# Mutating a minibinder against an anti-sigma regulatory factor

The target was an anti-sigma regulatory factor: MLRRVAEPVSALAAAPPAVAGLALPSFGMAVRSEPSSVKVARRVIRAWIRCHCRLPGDQSDALLIVMSELCTNAVQHGRCTAFDVRGWMPTTGLLCLEVDDKTPSPAPAPGSPESSSESGRGLFLVDILVKELGGTWGFSEDGACAWCALPLPGAVR

Starting binder: MKVIVIKKNKKGEIVLQFELNADLKNKQEAQDFALALAYEKFSGSDDFTSEEYEEDGYFVYAFKLDGITILVKVEQ

This is the structural model for those sequences.
Amino acid sequence: MLRRVAEPVSALAAAPPAVAGLALPSFGMAVRSEPSSVKVARRVIRAWIRCHCRLPGDQSDALLIVMSELCTNAVQHGRCTAFDVRGWMPTTGLLCLEVDDKTPSPAPAPGSPESSSESGRGLFLVDILVKELGGTWGFSEDGACAWCALPLPGAVR
Amino acid sequence: MKVIVIKKNKKGEIVLQFELNADLKNKQEAQDFALALAYEKFSGSDDFTSEEYEEDGYFVYAFKLDGITILVKVEQ
């Protein structure tokens, strides 16, 4: 189920701010599709998480590894000059992040640790880490957008 | 609101520039985000100096350490 296509990205990204003053934090950026951009994206994500999400250091580090692997996948498999990174909170207890390489393609599956494919081993790590964080992840129906959704600590239900 | 991030090397040359949109509700959130970006860029050091000014419709947060400059420009 975690590798199943989630709802279309437009439904997630198109949600308008709620009533004024009720909008939860969000960000979106476009970076050049090149290896150095992975570090740029990671730093923005970490800064944003620091400001809006209280994650223990271990969970924050794991999430950044997840996002680094997804961004690297976008650089390696995307055919556009840029990829997008988006982050938002549908509720105070849930963090959503996306990497959109704007390149429809069949959604890749995580490989095993014995896989000779570097992208397959990276997505295998993503699957492990997202599960350890108690979250879910997948690709959009057209395969262009990788997403993850994580519960935030301190939620009281 | 639009946020532009610029890194200048020791010679004052722009070596990195990108933009993002962030849902920053007030000046305090903008300042906090700018500080977090500088902290990440300077590898967790907070020894950098900081300065704020306005330019061309942006609030500009400038951070400097070891000759490296980070500018975080937040659309007004």

All structures and binding outcomes came from computational predictions of the complex, not from measurements.

## Asp23Thr

Following Asp23Thr, the binder was predicted to hold the target more tightly than the starting design did. In a binder loop, Asp23 had rested against target Pro25 and Ser26, pairing backbone to backbone with Ser26. Threonine kept that pairing and traded the packing for another hydrogen bond to the Ser26 backbone, which probably outweighed binder Leu20 losing touch with target Val44. This design became the current lead.

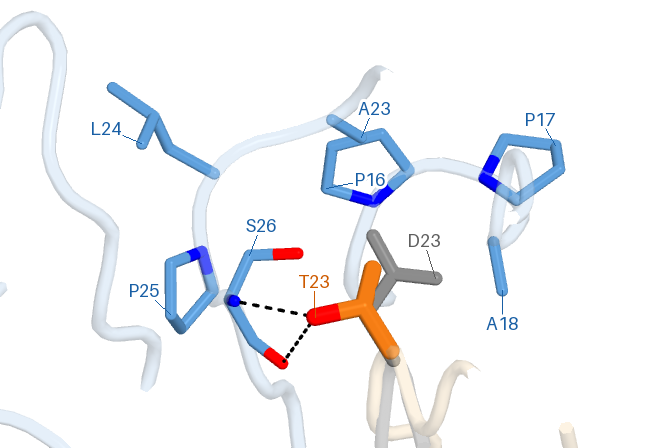
Asp23Thr near target Pro25 and Ser26, with the old side chain gray, the new one orange and target residues blue. The close-ups each come from a single predicted structure, whose polar contacts are dashed; a bond that most other predictions lack is treated as absent in the text.

## Glu19Arg

With Glu19Arg, predicted binding was reduced. Glu19, on the binder's second strand, had only grazed target Met29 and Ala30. The variant docked differently, with arginine brushing target Asp58 and Glu132. The reversed charge may have favored this acidic neighborhood, but such faint contacts explained little. Glu19 stayed.

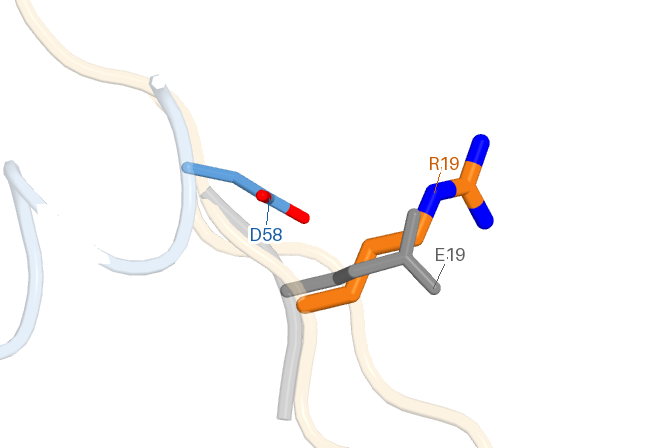
Glu19Arg near target Asp58, with the old binder laid onto the new pose.

## Thr23Gly

Thr23Gly likely made a far poorer binder than the current lead. Glycine kept the backbone pairing with target Ser26 but lost threonine's additional hydrogen bond, and the binder shifted. A bond gained between binder Lys25 and the backbone of target Ala23 apparently could not offset that loss and a floppier loop.

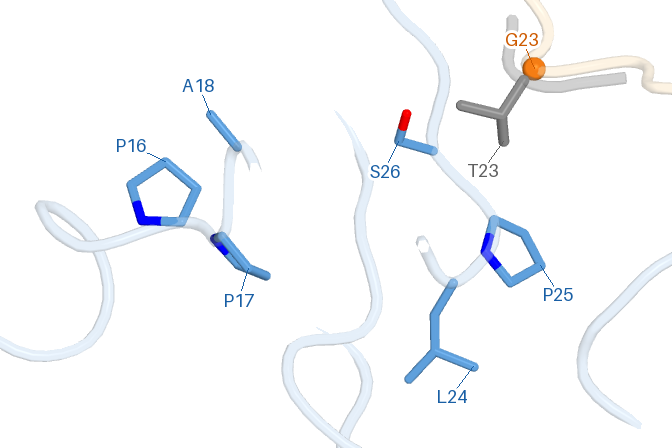
Thr23Gly beside target Leu24, Pro25 and Ser26.

## Phe33Met

The Phe33Met variant's engagement with the target likely faded sharply. Phe33, on the binder's first helix, had nestled against Ala47, Trp48 and Cys51 of a target helix. With methionine, no reliable docking emerged. A flexible chain, although hydrophobic, probably could not replace the broad, rigid ring.

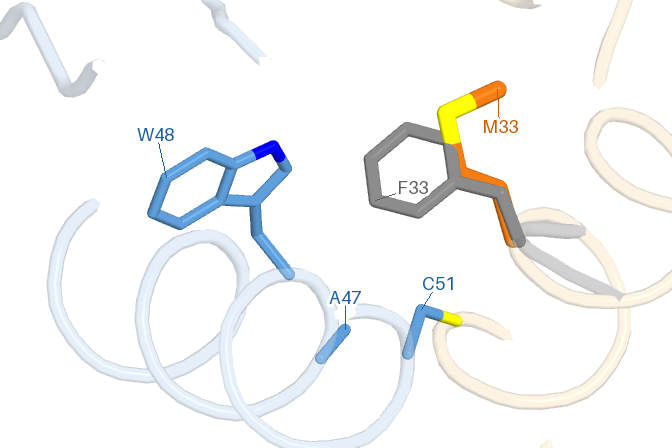
Phe33Met overlaid on the earlier pose, with target Ala47, Trp48 and Cys51.

## Glu29Tyr

The binder with Glu29Tyr was expected to bind far less avidly than the current lead. Glu29, also on the first helix, had just skimmed target His52, yet the tyrosine variant could not be placed with confidence. Added bulk or lost charge may have mattered, but the contacts did not reveal why.

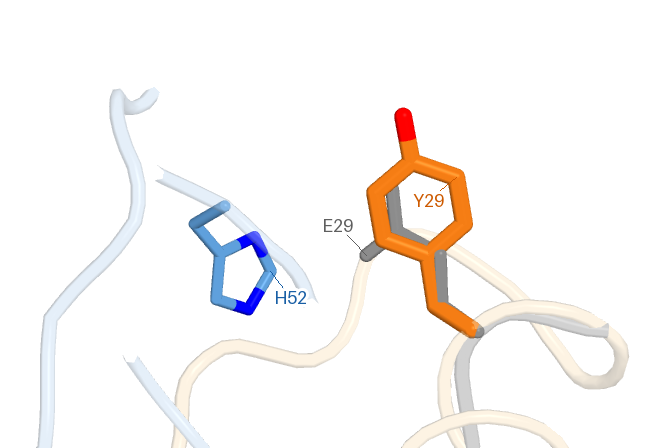
Glu29Tyr overlaid on the earlier pose, near target His52.

## Ala36Gly

Ala36Gly gave a much weaker predicted hit than the current lead. The methyl group of binder Ala36 had met target Ala47, and without it the binding mode became uncertain. Glycine probably both left a gap between the helices and destabilized the binder's own helix.

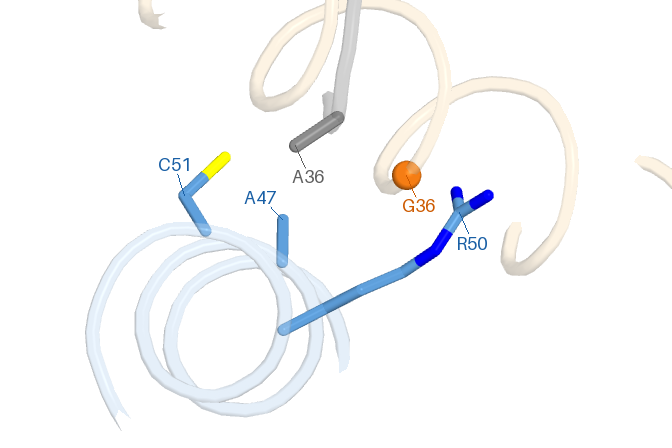
Ala36Gly opposite target Ala47, Arg50 and Cys51.

## Phe33Ile

Following Phe33Ile, the binder was predicted to bind far less tightly. The ring's contacts with target Ala47, Trp48 and Cys51 gave way to an unsettled complex. Isoleucine is shorter and branches next to the backbone, so it probably could not cover the same patch.

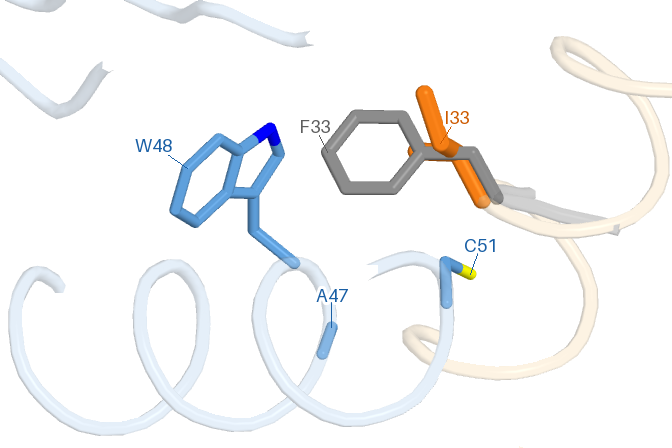
Phe33Ile on the earlier pose, facing target Ala47, Trp48 and Cys51.

## Phe33Leu

With Phe33Leu, computed binding was greatly reduced. No dependable arrangement replaced the fit of Phe33 against target Ala47, Trp48 and Cys51. Leucine suits helices well, which suggested that the trouble lay in losing the ring's size and shape.

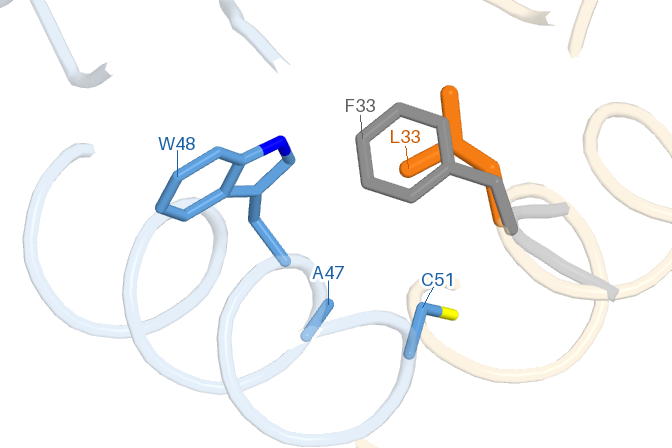
Phe33Leu on the earlier pose, beside target Ala47, Trp48 and Cys51.

## Phe33Val

Phe33Val likely produced a far poorer binder than the current lead. Valine offered even less surface to the patch around target Trp48, and the binder found no convincing position. Hydrophobicity alone seemed insufficient here, and Phe33 was retained.

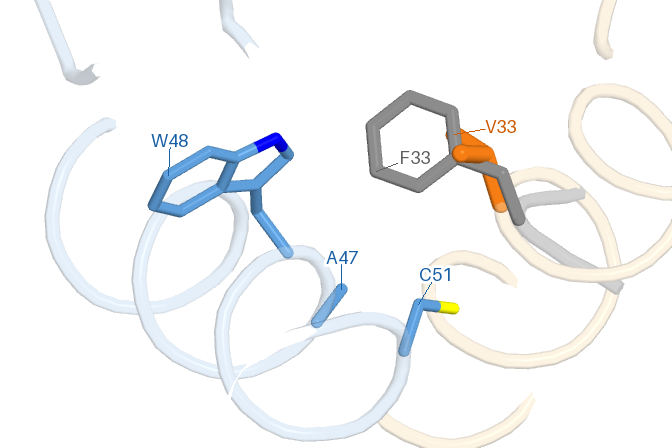
Phe33Val on the earlier pose, with target Ala47, Trp48 and Cys51.

## Thr23Trp

The Thr23Trp variant's hold on the target likely weakened. Tryptophan preserved the backbone pairing with target Ser26 and leaned on target Ala23, but the additional hydrogen bond disappeared and the binder moved. The new packing may explain why it cost less than glycine. Thr23 remained.

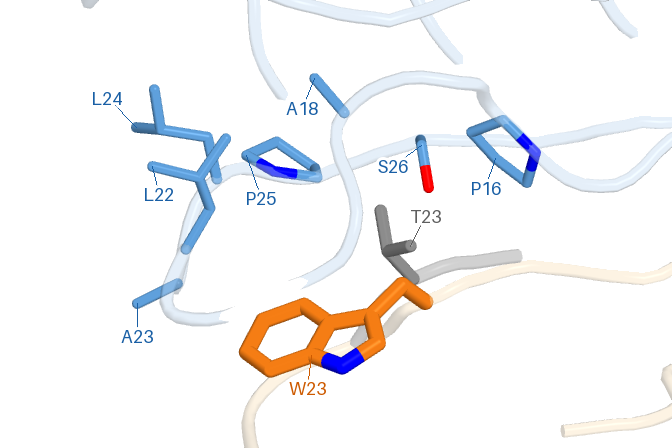
Thr23Trp near target Ala23, Pro25 and Ser26.

## Phe18Gln

The binder with Phe18Gln was expected to bind much less avidly. From the second strand, Phe18 had pressed against target Met29, Val40 and Val44, spanning a strand and a helix. Glutamine left the docking unresolved, plausibly because a polar amide suits this greasy surface poorly.

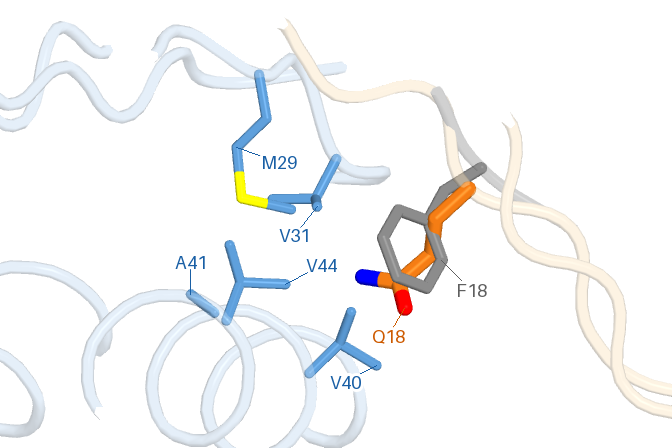
Phe18Gln on the earlier pose, among target Met29, Val40 and Val44.

## Ala22Val

Ala22Val gave a stronger predicted hit than the current lead. At the end of the second strand, Ala22 had scarcely reached target Ala18, Ser26 and Phe27. Valine settled against Phe27, while neighboring binder Thr23 gained contact with target Pro25 and a hydrogen bond to Ser26. A larger, strand-favoring side chain probably filled spare room and steadied this segment. Val22 joined Thr23 in the new lead.

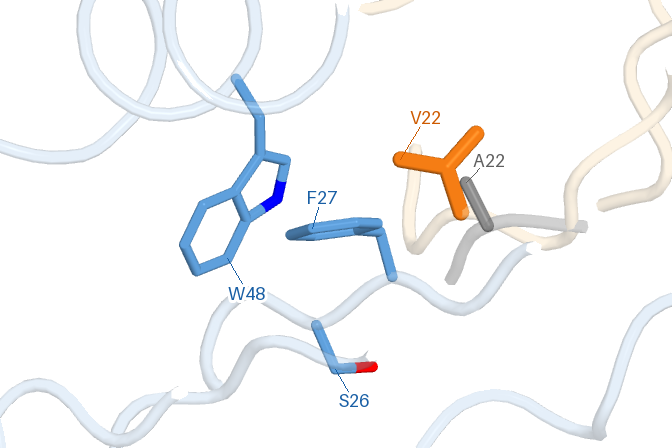
Ala22Val beside target Ser26, Phe27 and Trp48.

## Ile14Lys

Following Ile14Lys, the binder was predicted to bind about as tightly as the current lead. Neither residue at this loop position made lasting contact with the target, which probably explained the tolerance for such different chemistry. The mutation was not carried forward.

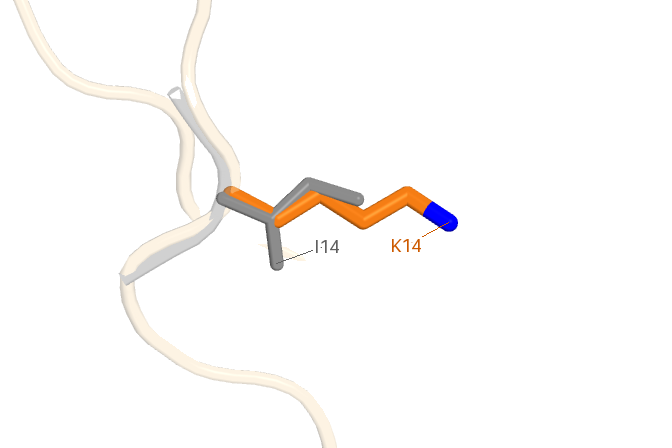
Ile14Lys, with the old binder laid onto the new pose and no target residue close enough to draw.

## Lys41Glu

With Lys41Glu, modelled binding was enhanced. Lys41, on the first helix, had held a positive charge near target Arg43. Glutamate lay against that arginine and formed a salt bridge, presumably turning repulsion into attraction. Binder Leu20 also gained contact with target Phe27, although binder Lys7 now sat near Arg43 and Thr23 lost its additional bond to the target Ser26 backbone. This design became the current lead.

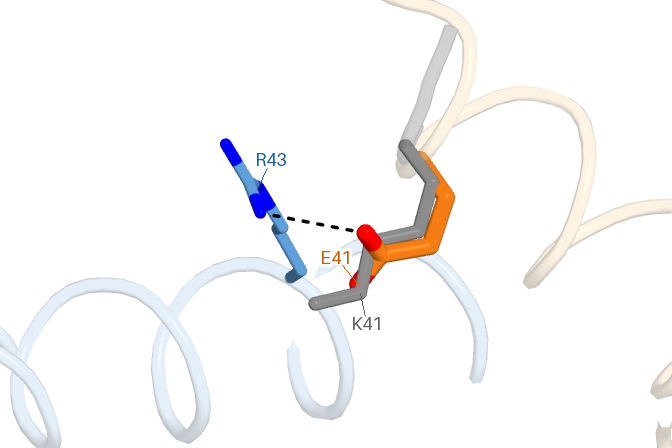
Lys41Glu next to target Arg43.

## Glu40Trp

Glu40Trp likely made a far poorer binder. In the current lead, helical Glu40 lay along target Arg43 and Arg46 and formed a salt bridge with Arg50. Tryptophan touched Arg46 and Ala47 but offered no negative charge, and its bulk may have disturbed the wider fit. Binder Leu20 parted from target Phe27, although Thr23 regained its bond to the target Ser26 backbone.

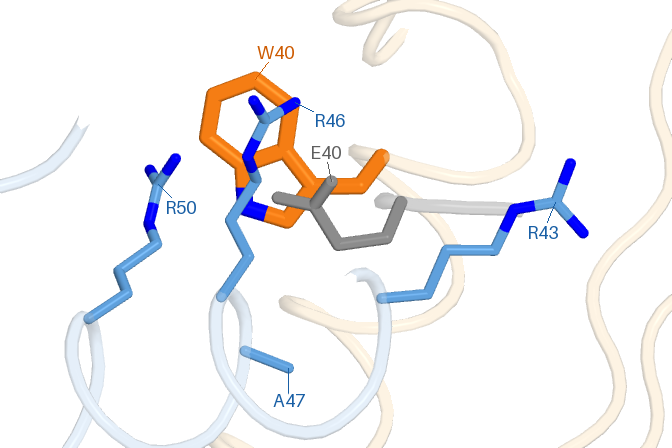
Glu40Trp among target Arg43, Arg46, Ala47 and Arg50.

## Leu20Trp

The Leu20Trp variant's engagement likely fell away steeply. Leu20, on the second strand, had fitted against target Phe27 and Met29. Tryptophan yielded no trustworthy complex, suggesting that its double ring was too large for the space.

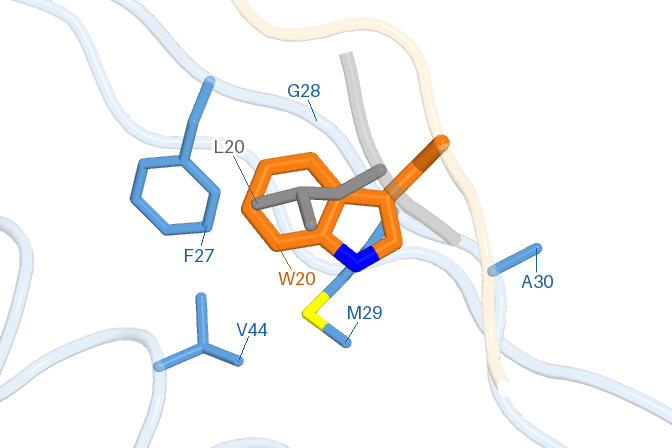
Leu20Trp on the earlier pose, near target Phe27, Met29 and Val44.

## Leu37Phe

The binder with Leu37Phe was expected to bind far less avidly. Leu37, on the first helix, had contacted target Val44 and Ala47. Phenylalanine kept Ala47 but exchanged Val44 for Arg43, as though the ring could not enter leucine's niche. Again, binder Leu20 lost target Phe27 while Thr23 recovered its bond to the target Ser26 backbone.

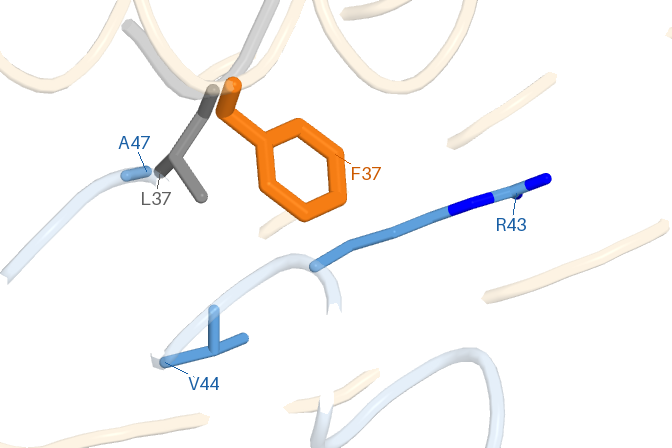
Leu37Phe facing target Arg43, Val44 and Ala47.

## Glu40Val

Glu40Val gave a weaker predicted hit than the current lead. Valine maintained contact with target Arg43 and Arg46 and added Ala47, but lost the salt bridge to Arg50. The drop was smaller than with tryptophan, suggesting that charge mattered here and excess bulk carried a further cost. Glu40 was kept.

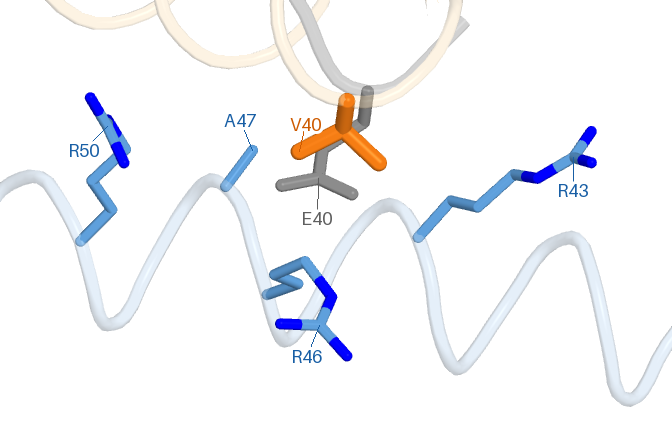
Glu40Val among target Arg43, Arg46, Ala47 and Arg50.

## The design with Ala22Val, Asp23Thr and Lys41Glu

The best design combined these mutations and ranked far above the start in predicted binding.

Final binder: MKVIVIKKNKKGEIVLQFELNVTLKNKQEAQDFALALAYEEFSGSDDFTSEEYEEDGYFVYAFKLDGITILVKVEQ

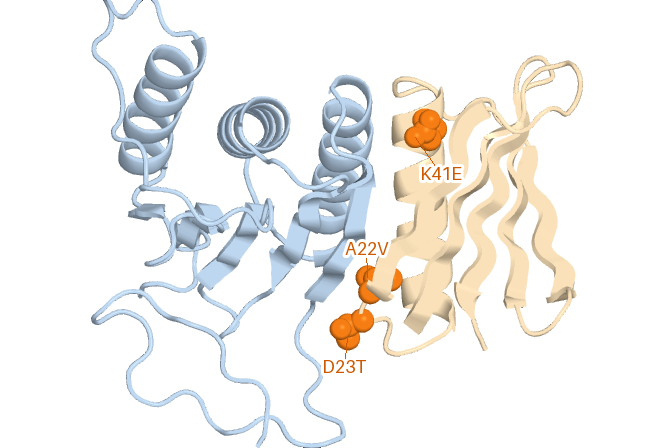
The final complex, with the target pale blue, the binder pale orange and the side chains changed by Ala22Val, Asp23Thr and Lys41Glu as orange spheres.

## What this target wants from a binder

The predictions favored a binder strand and loop paired with the target's strand, through backbone hydrogen bonds from Asn21 to target Gly28 and from Thr23 to target Ser26. Small, hydrogen-bonding threonine was the best residue tried at position 23. Alongside, binder Leu16, Phe18, Leu20 and Val22 supplied hydrophobic cover for target Phe27, Met29, Val40 and Val44.

On the binder helix, they favored closely matched shapes: aromatic Phe33 against target Ala47, Trp48 and Cys51, compact Ala36 against Ala47, and aliphatic Leu37 against Val44 and Ala47. Acidic Glu40 and Glu41 complemented target Arg50 and Arg43, with binder Tyr39 also resting on Arg50.

The predictions argued against removing the rings at binder positions 18 and 33, placing glycine at 23 or 36, adding bulky aromatics at 20, 23, 37 or 40, neutralizing 40, or leaving a positive charge at 41. Even the lightly engaged Glu19 and Glu29 did not tolerate the replacements tried, so sparse contact was no guarantee that a position was free to change.